# Nanobody substitutions against a YcfA family protein

The starting design was a 117-residue nanobody (VHH) that had no reliably predicted position on its target, a bacterial YcfA family protein. All structures and binding outcomes described here were computed rather than measured.

Target sequence: MSPRLPNITAKEAASAFAKAGFKLVGQRGSHARMKNAEGVQIVIPMHTGDIKRPLLKAAIKQAGLTETEFRKLL

Starting design: QVQLQESGGGLVQAGGSLRLSCKASGILLSRYLTTWYRQAPGKERELVALITNAGRASTVDSVKGRFTISRDNVQNTVYLEMNNLKPEDTAVYYCNAKRLGLSIEYWGQGTQVTVSS

Predicted starting complex, target first:
Amino acid sequence: MSPRLPNITAKEAASAFAKAGFKLVGQRGSHARMKNAEGVQIVIPMHTGDIKRPLLKAAIKQAGLTETEFRKLL
Amino acid sequence: QVQLQESGGGLVQAGGSLRLSCKASGILLSRYLTTWYRQAPGKERELVALITNAGRASTVDSVKGRFTISRDNVQNTVYLEMNNLKPEDTAVYYCNAKRLGLSIEYWGQGTQVTVSS
């Protein structure tokens, strides 16, 4: 049984996505956009505090990662 | 045509070492998330280690300090160095390559690792 996805900040999530090859490409208000070499974009809300879990799970899915893979990049 | 070919498995005594190789043709592993999985009899396939296209390597806690994943871009090969092997490491080991954000994923056929006590 895999451990559940921990609560993390937007900065921590962005760092994990950077390890997966996503780079910051823009920001609209408090929403950062990151893009990988294949042109896939994800959006990370950069509000203070932890990312709401449904938003984090959606970003992981948009990146093409399973939650298990993402956890290994934290 | 894309192929991932695992090799380097075999029978080894507990405490021994093996180095698995996943050699790719038809793709460049430097552009893929490459993951080693293993599946023991009667168990679900489980992630063991991964290396990102950027070269960041990570392993699961149960093998931390014993297994090391690496990539040789010249040979287009990802390795899993396994040290201090234990009977619970007995499994078929599979190489997986995924291009993140595209529905593109490849699997090798697997290589058997058997650790005797």

Residues are numbered sequentially along each chain, not by an antibody scheme. Each design was made from the best one so far, called the reference, and compared with it. Substitutions always refer to the nanobody.

1. The likely effect of Arg99Lys/Gly101Val was weaker predicted binding. Both substitutions lay in CDR3, one keeping a positive charge and the other replacing a flexible glycine with a branched side chain. Neither this design nor the start could be placed reliably on the target, so contacts could not explain the decline. The start remained the reference.

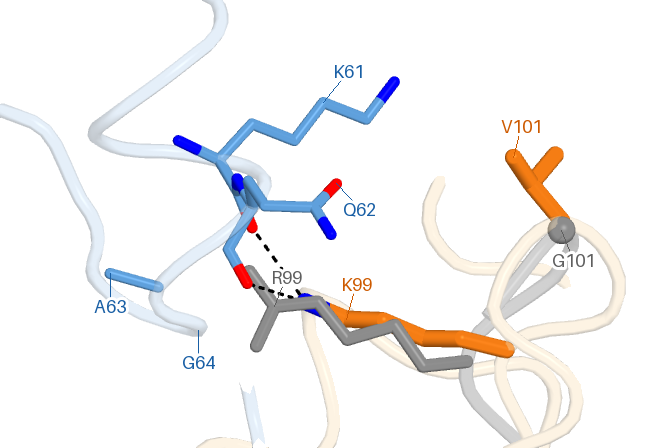
Gly101Val and Arg99Lys, with the old nanobody laid onto the new pose, showing old side chains in gray, new ones in orange, and target Lys61, Gln62, Ala63 and Gly64 in blue. Throughout, dashed lines are the polar contacts of just the one model drawn; the text follows the consensus of the predictions, so the two can differ.

2. Our calculations indicated that Ser58Ala/Leu102Glu disfavored complex formation. CDR2 lost a hydroxyl group, and CDR3 exchanged a hydrophobic side chain for an acidic one. The placement was still uncertain, leaving no structural explanation, and neither substitution was kept.

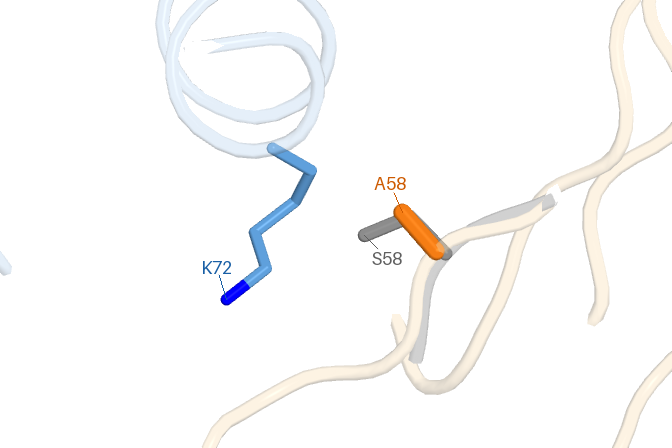
Ser58Ala beside target Lys72.

3. After Leu33Gln/Ser58Lys/Gly101Leu, the modelled interface was less stable. The design made CDR1 more polar, added a positive charge to CDR2 and put hydrophobic bulk into CDR3. Again no dependable binding arrangement emerged to explain the result, and the start stayed as the reference.

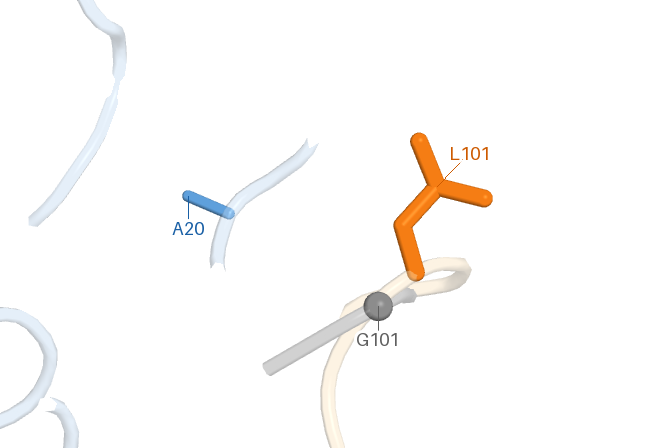
Gly101Leu with target Ala20, the old nanobody laid onto the new pose.

4. For Arg56Tyr/Gly101Asp/Leu102Arg, the model expected binding to rise sharply. The nanobody now took up a defined position, with Tyr56 in CDR2 lying against target Lys19 and Leu73. An aromatic ring can cover both a leucine and the hydrocarbon stem of a lysine, whereas the old arginine might have been repelled by that lysine. In CDR3, Asp101 sat against the like charge of target Glu38, and Arg102 made no consistent contact. Tyr56 was therefore the most plausible source of the gain, although it was not tested alone. This design became the reference.

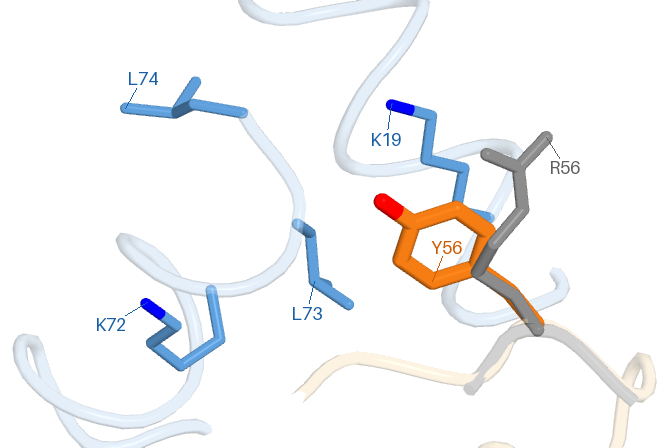
Arg56Tyr with target Lys19, Lys72, Leu73 and Leu74.

5. When it came to Asn53Ser/Asp101Gly, predicted binding got better. In CDR2, Asn53 had grazed target Ala20 and Gly21, and serine grazed only Ala20. Restoring Gly101 removed the acid beside target Glu38 and left light contact with target Val40 and Ala63. Glu38 also changed partners, losing its salt bridge with nanobody Arg31 and forming one with Arg102. Relief of charge repulsion was a reasonable explanation, though the two substitutions were not separated. Both were carried forward.

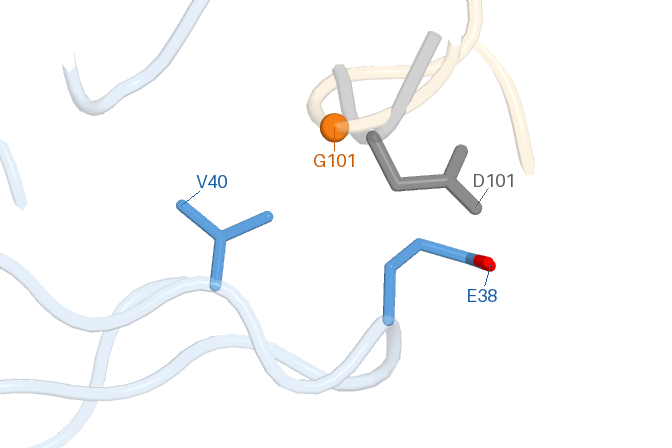
Asp101Gly with target Glu38 and Val40.

6. Binding-wise, the Lys98Arg/Leu100Phe design was predicted to be severely impaired. In CDR3, Arg98 preserved the lysine's hydrogen bond to the backbone of target Gly64 and its salt bridge with target Glu69. Leu100 had rested on target Gly64 and Leu65, while phenylalanine rested on Ala20 and Leu65. Nanobody Arg102 also lost its salt bridge with target Glu38, suggesting that the larger side chains had shifted the loop. Design 5 remained the reference.

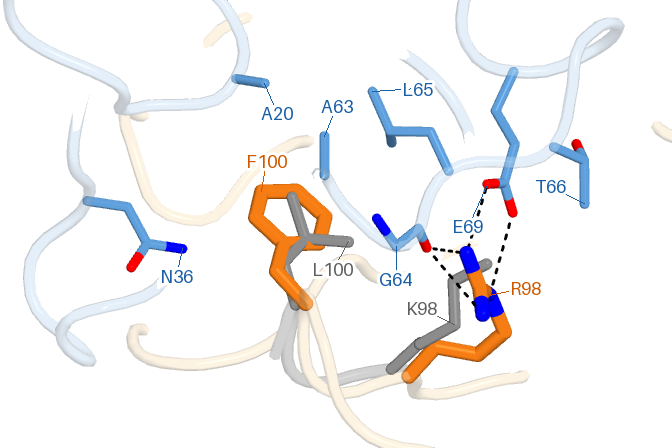
Leu100Phe and Lys98Arg among target residues including Ala20, Gly64, Leu65 and Glu69.

7. The likely effect of Ala54His/Tyr56Glu was much weaker predicted binding. In the reference, Ala54 of CDR2 brushed target Ala18, Lys19 and Gly21, and Tyr56 covered target Lys19 and Leu73. With the substitutions, the nanobody no longer had a well-defined position. Glutamate is probably a poor replacement for a ring lying on a leucine, even with a lysine nearby, and histidine may have crowded the space at 54. The design was discarded.

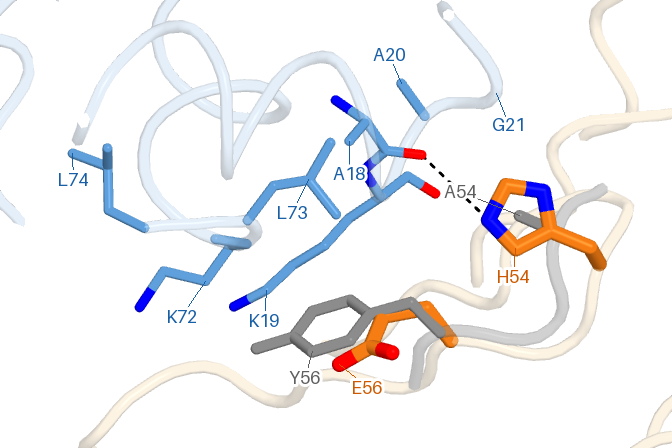
Ala54His and Tyr56Glu with target Ala18 to Gly21 and Lys72 to Leu74.

8. Our calculations indicated that Leu50Ile/Tyr56Trp strongly disfavored complex formation. In CDR2, Ile50 met target Glu69 and Lys72 just as leucine had. Trp56 kept the tyrosine's contacts with target Lys19 and Leu73 and also reached Lys72. These contacts did not account for so large a loss. The different branching of isoleucine or the larger ring of tryptophan may have fitted less well, and neither was kept.

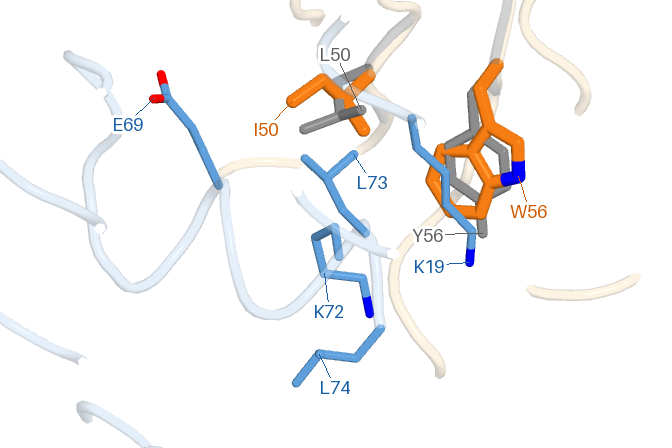
Tyr56Trp and Leu50Ile with target Lys19, Glu69, Lys72, Leu73 and Leu74.

9. After Tyr56Trp/Lys98Ala/Gly101Trp, the modelled interface was far less stable, and the placement became uncertain. Alanine could not supply the bonds that the Lys98 side chain had made to target Gly64 and Glu69. Tryptophans replaced both the tyrosine on target Lys19 and Leu73 and the small glycine near target Val40 and Ala63. Lost polar bonds and added bulk could each have contributed. The reference was unchanged.

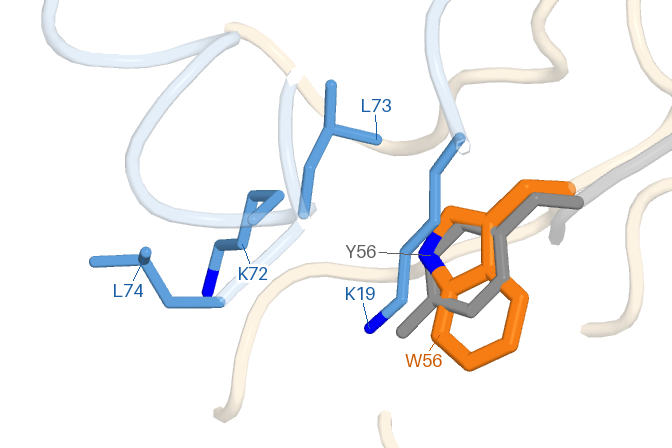
Tyr56Trp with target Lys19, Lys72, Leu73 and Leu74.

10. For Leu28Ile/Ala54Glu/Glu105Gln, the model expected binding to rise. Where Ala54 had only skimmed the target, glutamate packed against target Lys19 and Gly21. Its longer side chain and a charge opposite to the lysine's plausibly suited this spot, although no salt bridge was seen. Position 28 in CDR1 and position 105 in CDR3 had no persistent target contact before or after, but indirect effects could not be excluded. All three substitutions entered the new reference.

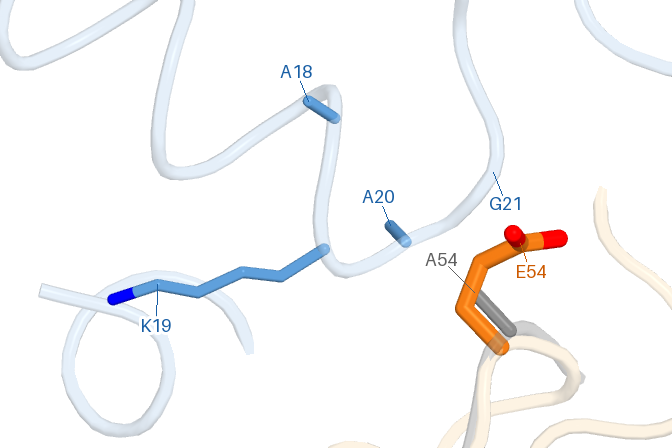
Ala54Glu with target Ala18, Lys19, Ala20 and Gly21.

11. When it came to Arg31Ser/Tyr32Met/Gly55Ala, predicted binding got better. Positions 31 and 32 in CDR1 and 55 in CDR2 did not steadily engage the target in either form. Elsewhere, nanobody Arg99 lost a salt bridge with target Glu38, though it still lay against that residue. The contacts thus did not explain the gain, which might have come from altered loop shape or flexibility. This design became the reference.

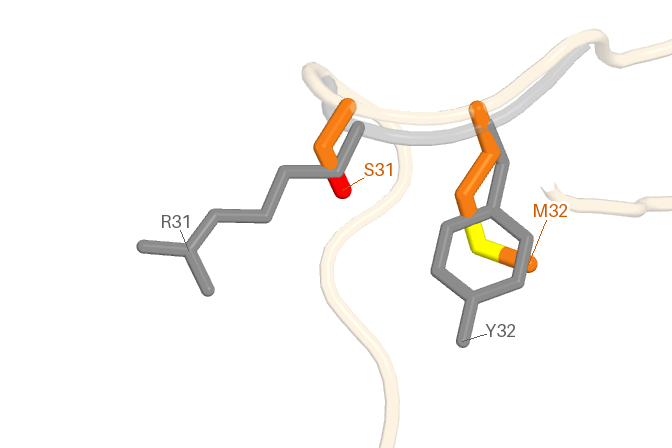
Arg31Ser and Tyr32Met, with no target residue close enough to be drawn.

12. Binding-wise, the Tyr56Glu/Arg99Asn/Gly101Tyr design was predicted to be greatly impaired. It removed the ring from target Lys19 and Leu73, took a positive side chain away from target Glu38, and put a bulky residue where glycine had approached target Val40 and Ala63. No reliable placement survived, so the loss could not be divided among these changes. Design 11 remained the reference.

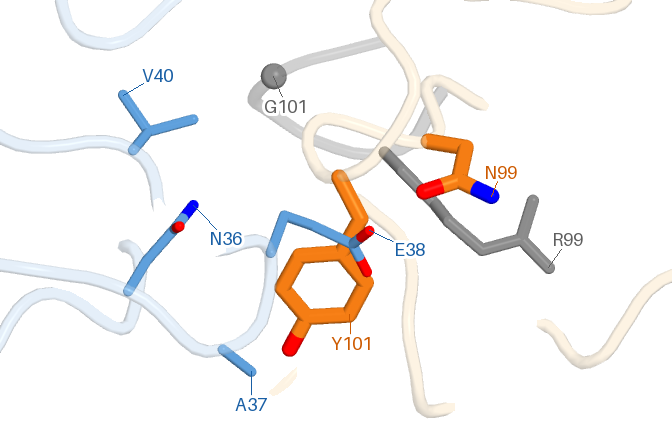
Gly101Tyr and Arg99Asn, laid onto the earlier design's pose, with target Asn36, Ala37, Glu38 and Val40.

13. The likely effect of Leu50Asn/Lys98Pro/Arg99Ser was far weaker predicted binding. Leu50 had lain against target Glu69 and Lys72, Lys98 had bonded to target Gly64 and Glu69, and Arg99 had rested on target Glu38. The new design had no settled position. Its side chains offered less hydrophobic surface and no positive charge for the target's glutamates, and proline may also have distorted CDR3. It was not kept.

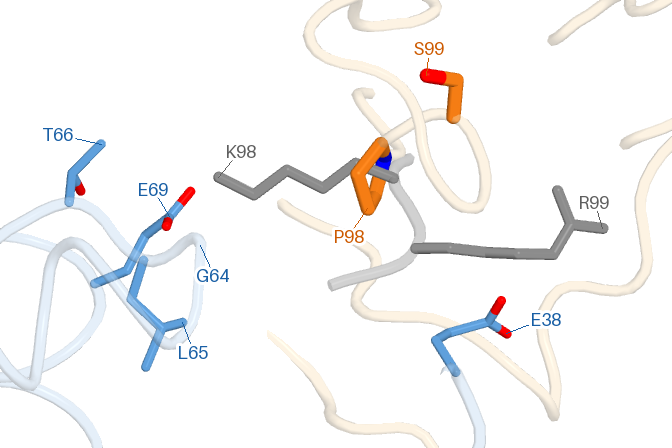
Lys98Pro and Arg99Ser, laid onto the earlier design's pose, with target Glu38, Gly64, Leu65, Thr66 and Glu69.

14. Our calculations indicated that Leu33Ile/Tyr56Glu/Arg99Val strongly disfavored complex formation. Here the nanobody kept a defined position, in which Glu56 still touched target Lys19 but had lost the tyrosine's contact with Leu73. In CDR1, Leu33 had packed against target Glu69, whereas isoleucine only grazed target Leu65. Val99 stayed on target Glu38 without arginine's complementary charge. A new contact between nanobody Leu100 and target Gly64 apparently did not make up for these losses, and the design was dropped.

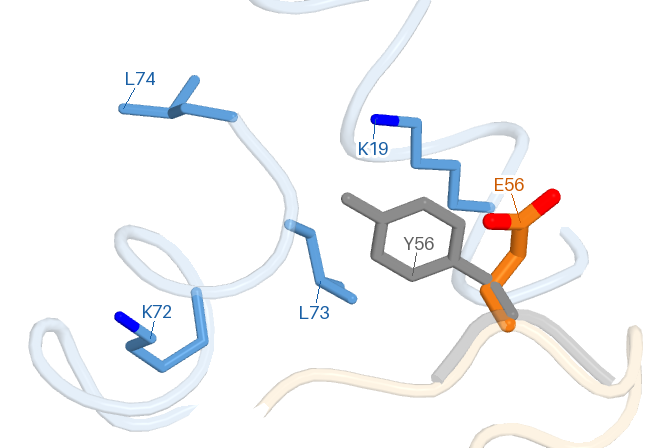
Tyr56Glu with target Lys19, Lys72, Leu73 and Leu74.

15. After Tyr56Ile/Ser58Thr/Lys98Arg, the modelled interface was less stable. Ile56 reached target Lys19 but no longer Leu73. Thr58 kept serine's packing on target Lys72 and the hydrogen bond to its backbone, and Arg98 kept the bonds to target Gly64 and Glu69. Elsewhere, nanobody Thr52 gained contact with target Leu73, and nanobody Asp61 formed a salt bridge with target Lys72. However, nanobody Leu33 and Leu47 came away from target Glu69, and Leu50 from target Lys72. The lost packing seemed to outweigh the gains, and the reference stood.

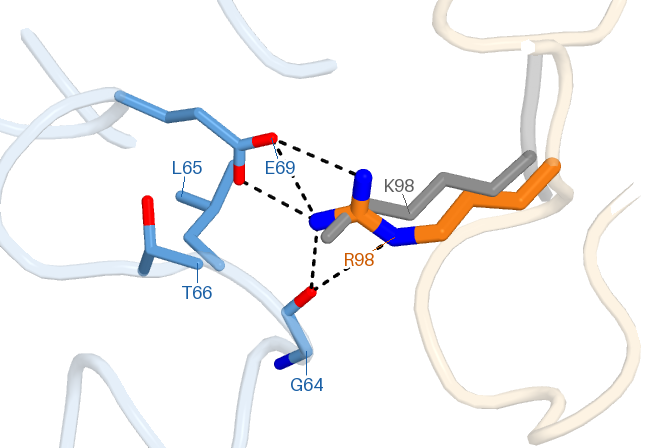
Lys98Arg with target Gly64, Leu65, Thr66 and Glu69.

16. For Leu50Val/Arg99Asn/Leu100Asn, the model expected binding to fall steeply. In the reference, Leu100 lay on target Leu65 and hydrogen-bonded through its backbone to target Asn36. Asparagine probably suited that hydrophobic neighbor poorly. The other substitutions shortened the side chain facing target Glu69 and Lys72 and removed a positive charge beside target Glu38. The nanobody could no longer be placed reliably, so no single cause could be identified, and the design was discarded.

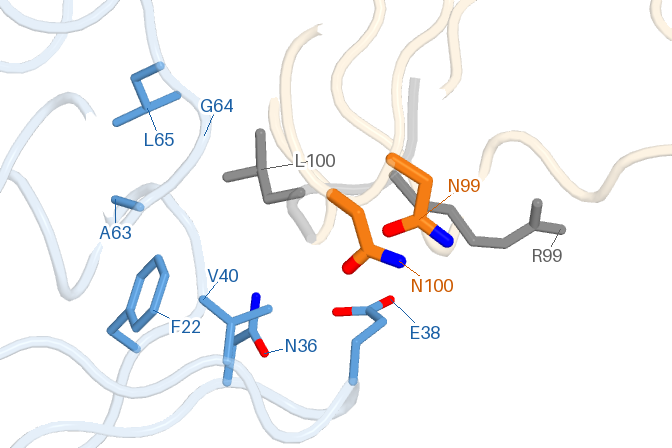
Leu100Asn and Arg99Asn among target residues including Asn36, Glu38, Val40 and Leu65.

Design 11 was the best overall, with a confidently modelled interface and far better predicted binding than the start. It carried Leu28Ile/Arg31Ser/Tyr32Met/Asn53Ser/Ala54Glu/Gly55Ala/Arg56Tyr/Leu102Arg/Glu105Gln, with position 101 back at its original glycine.

Final design: QVQLQESGGGLVQAGGSLRLSCKASGIILSSMLTTWYRQAPGKERELVALITSEAYASTVDSVKGRFTISRDNVQNTVYLEMNNLKPEDTAVYYCNAKRLGRSIQYWGQGTQVTVSS

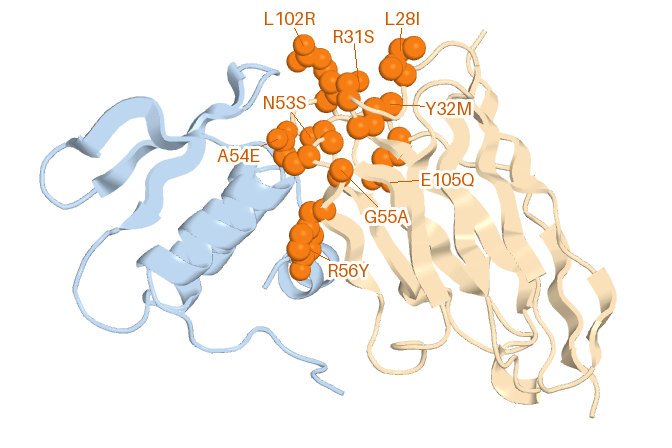
The whole final complex, with the target in pale blue, the nanobody in pale orange and the side chains that differ from the start as orange spheres.

The predictions favored a binder that held this target mainly through CDR2 and CDR3. In CDR2, they favored tyrosine at 56 to span target Lys19 and Leu73, with Glu54 against target Lys19 and Gly21. The small hydroxyl-bearing Thr52 and Ser58 hydrogen-bonded to the target backbone at Lys19 and Lys72 respectively, and the backbone of nanobody Thr59 also bonded to Lys72. Nanobody Leu33, Leu50 and framework Leu47 supplied packing along the target helix bearing Thr68, Glu69 and Lys72. In CDR3, the favored pattern was lysine at 98 for target Gly64 and Glu69, leucine at 100 for target Leu65 and Asn36, glycine at 101, and arginines at 99 and 102 beside target Glu38.

The predictions argued against an acid at 101 next to target Glu38, added bulk at 100 or 101, and loss of positive charge at 98 or 99. Every design that replaced Leu50, Tyr56, Lys98 or Leu100 fared worse, even when the replacement was chemically similar. Because substitutions always came in groups, these preferences remained inferences, but together they favored preserving side-chain shape at those positions and facing the target's glutamates with positive charge.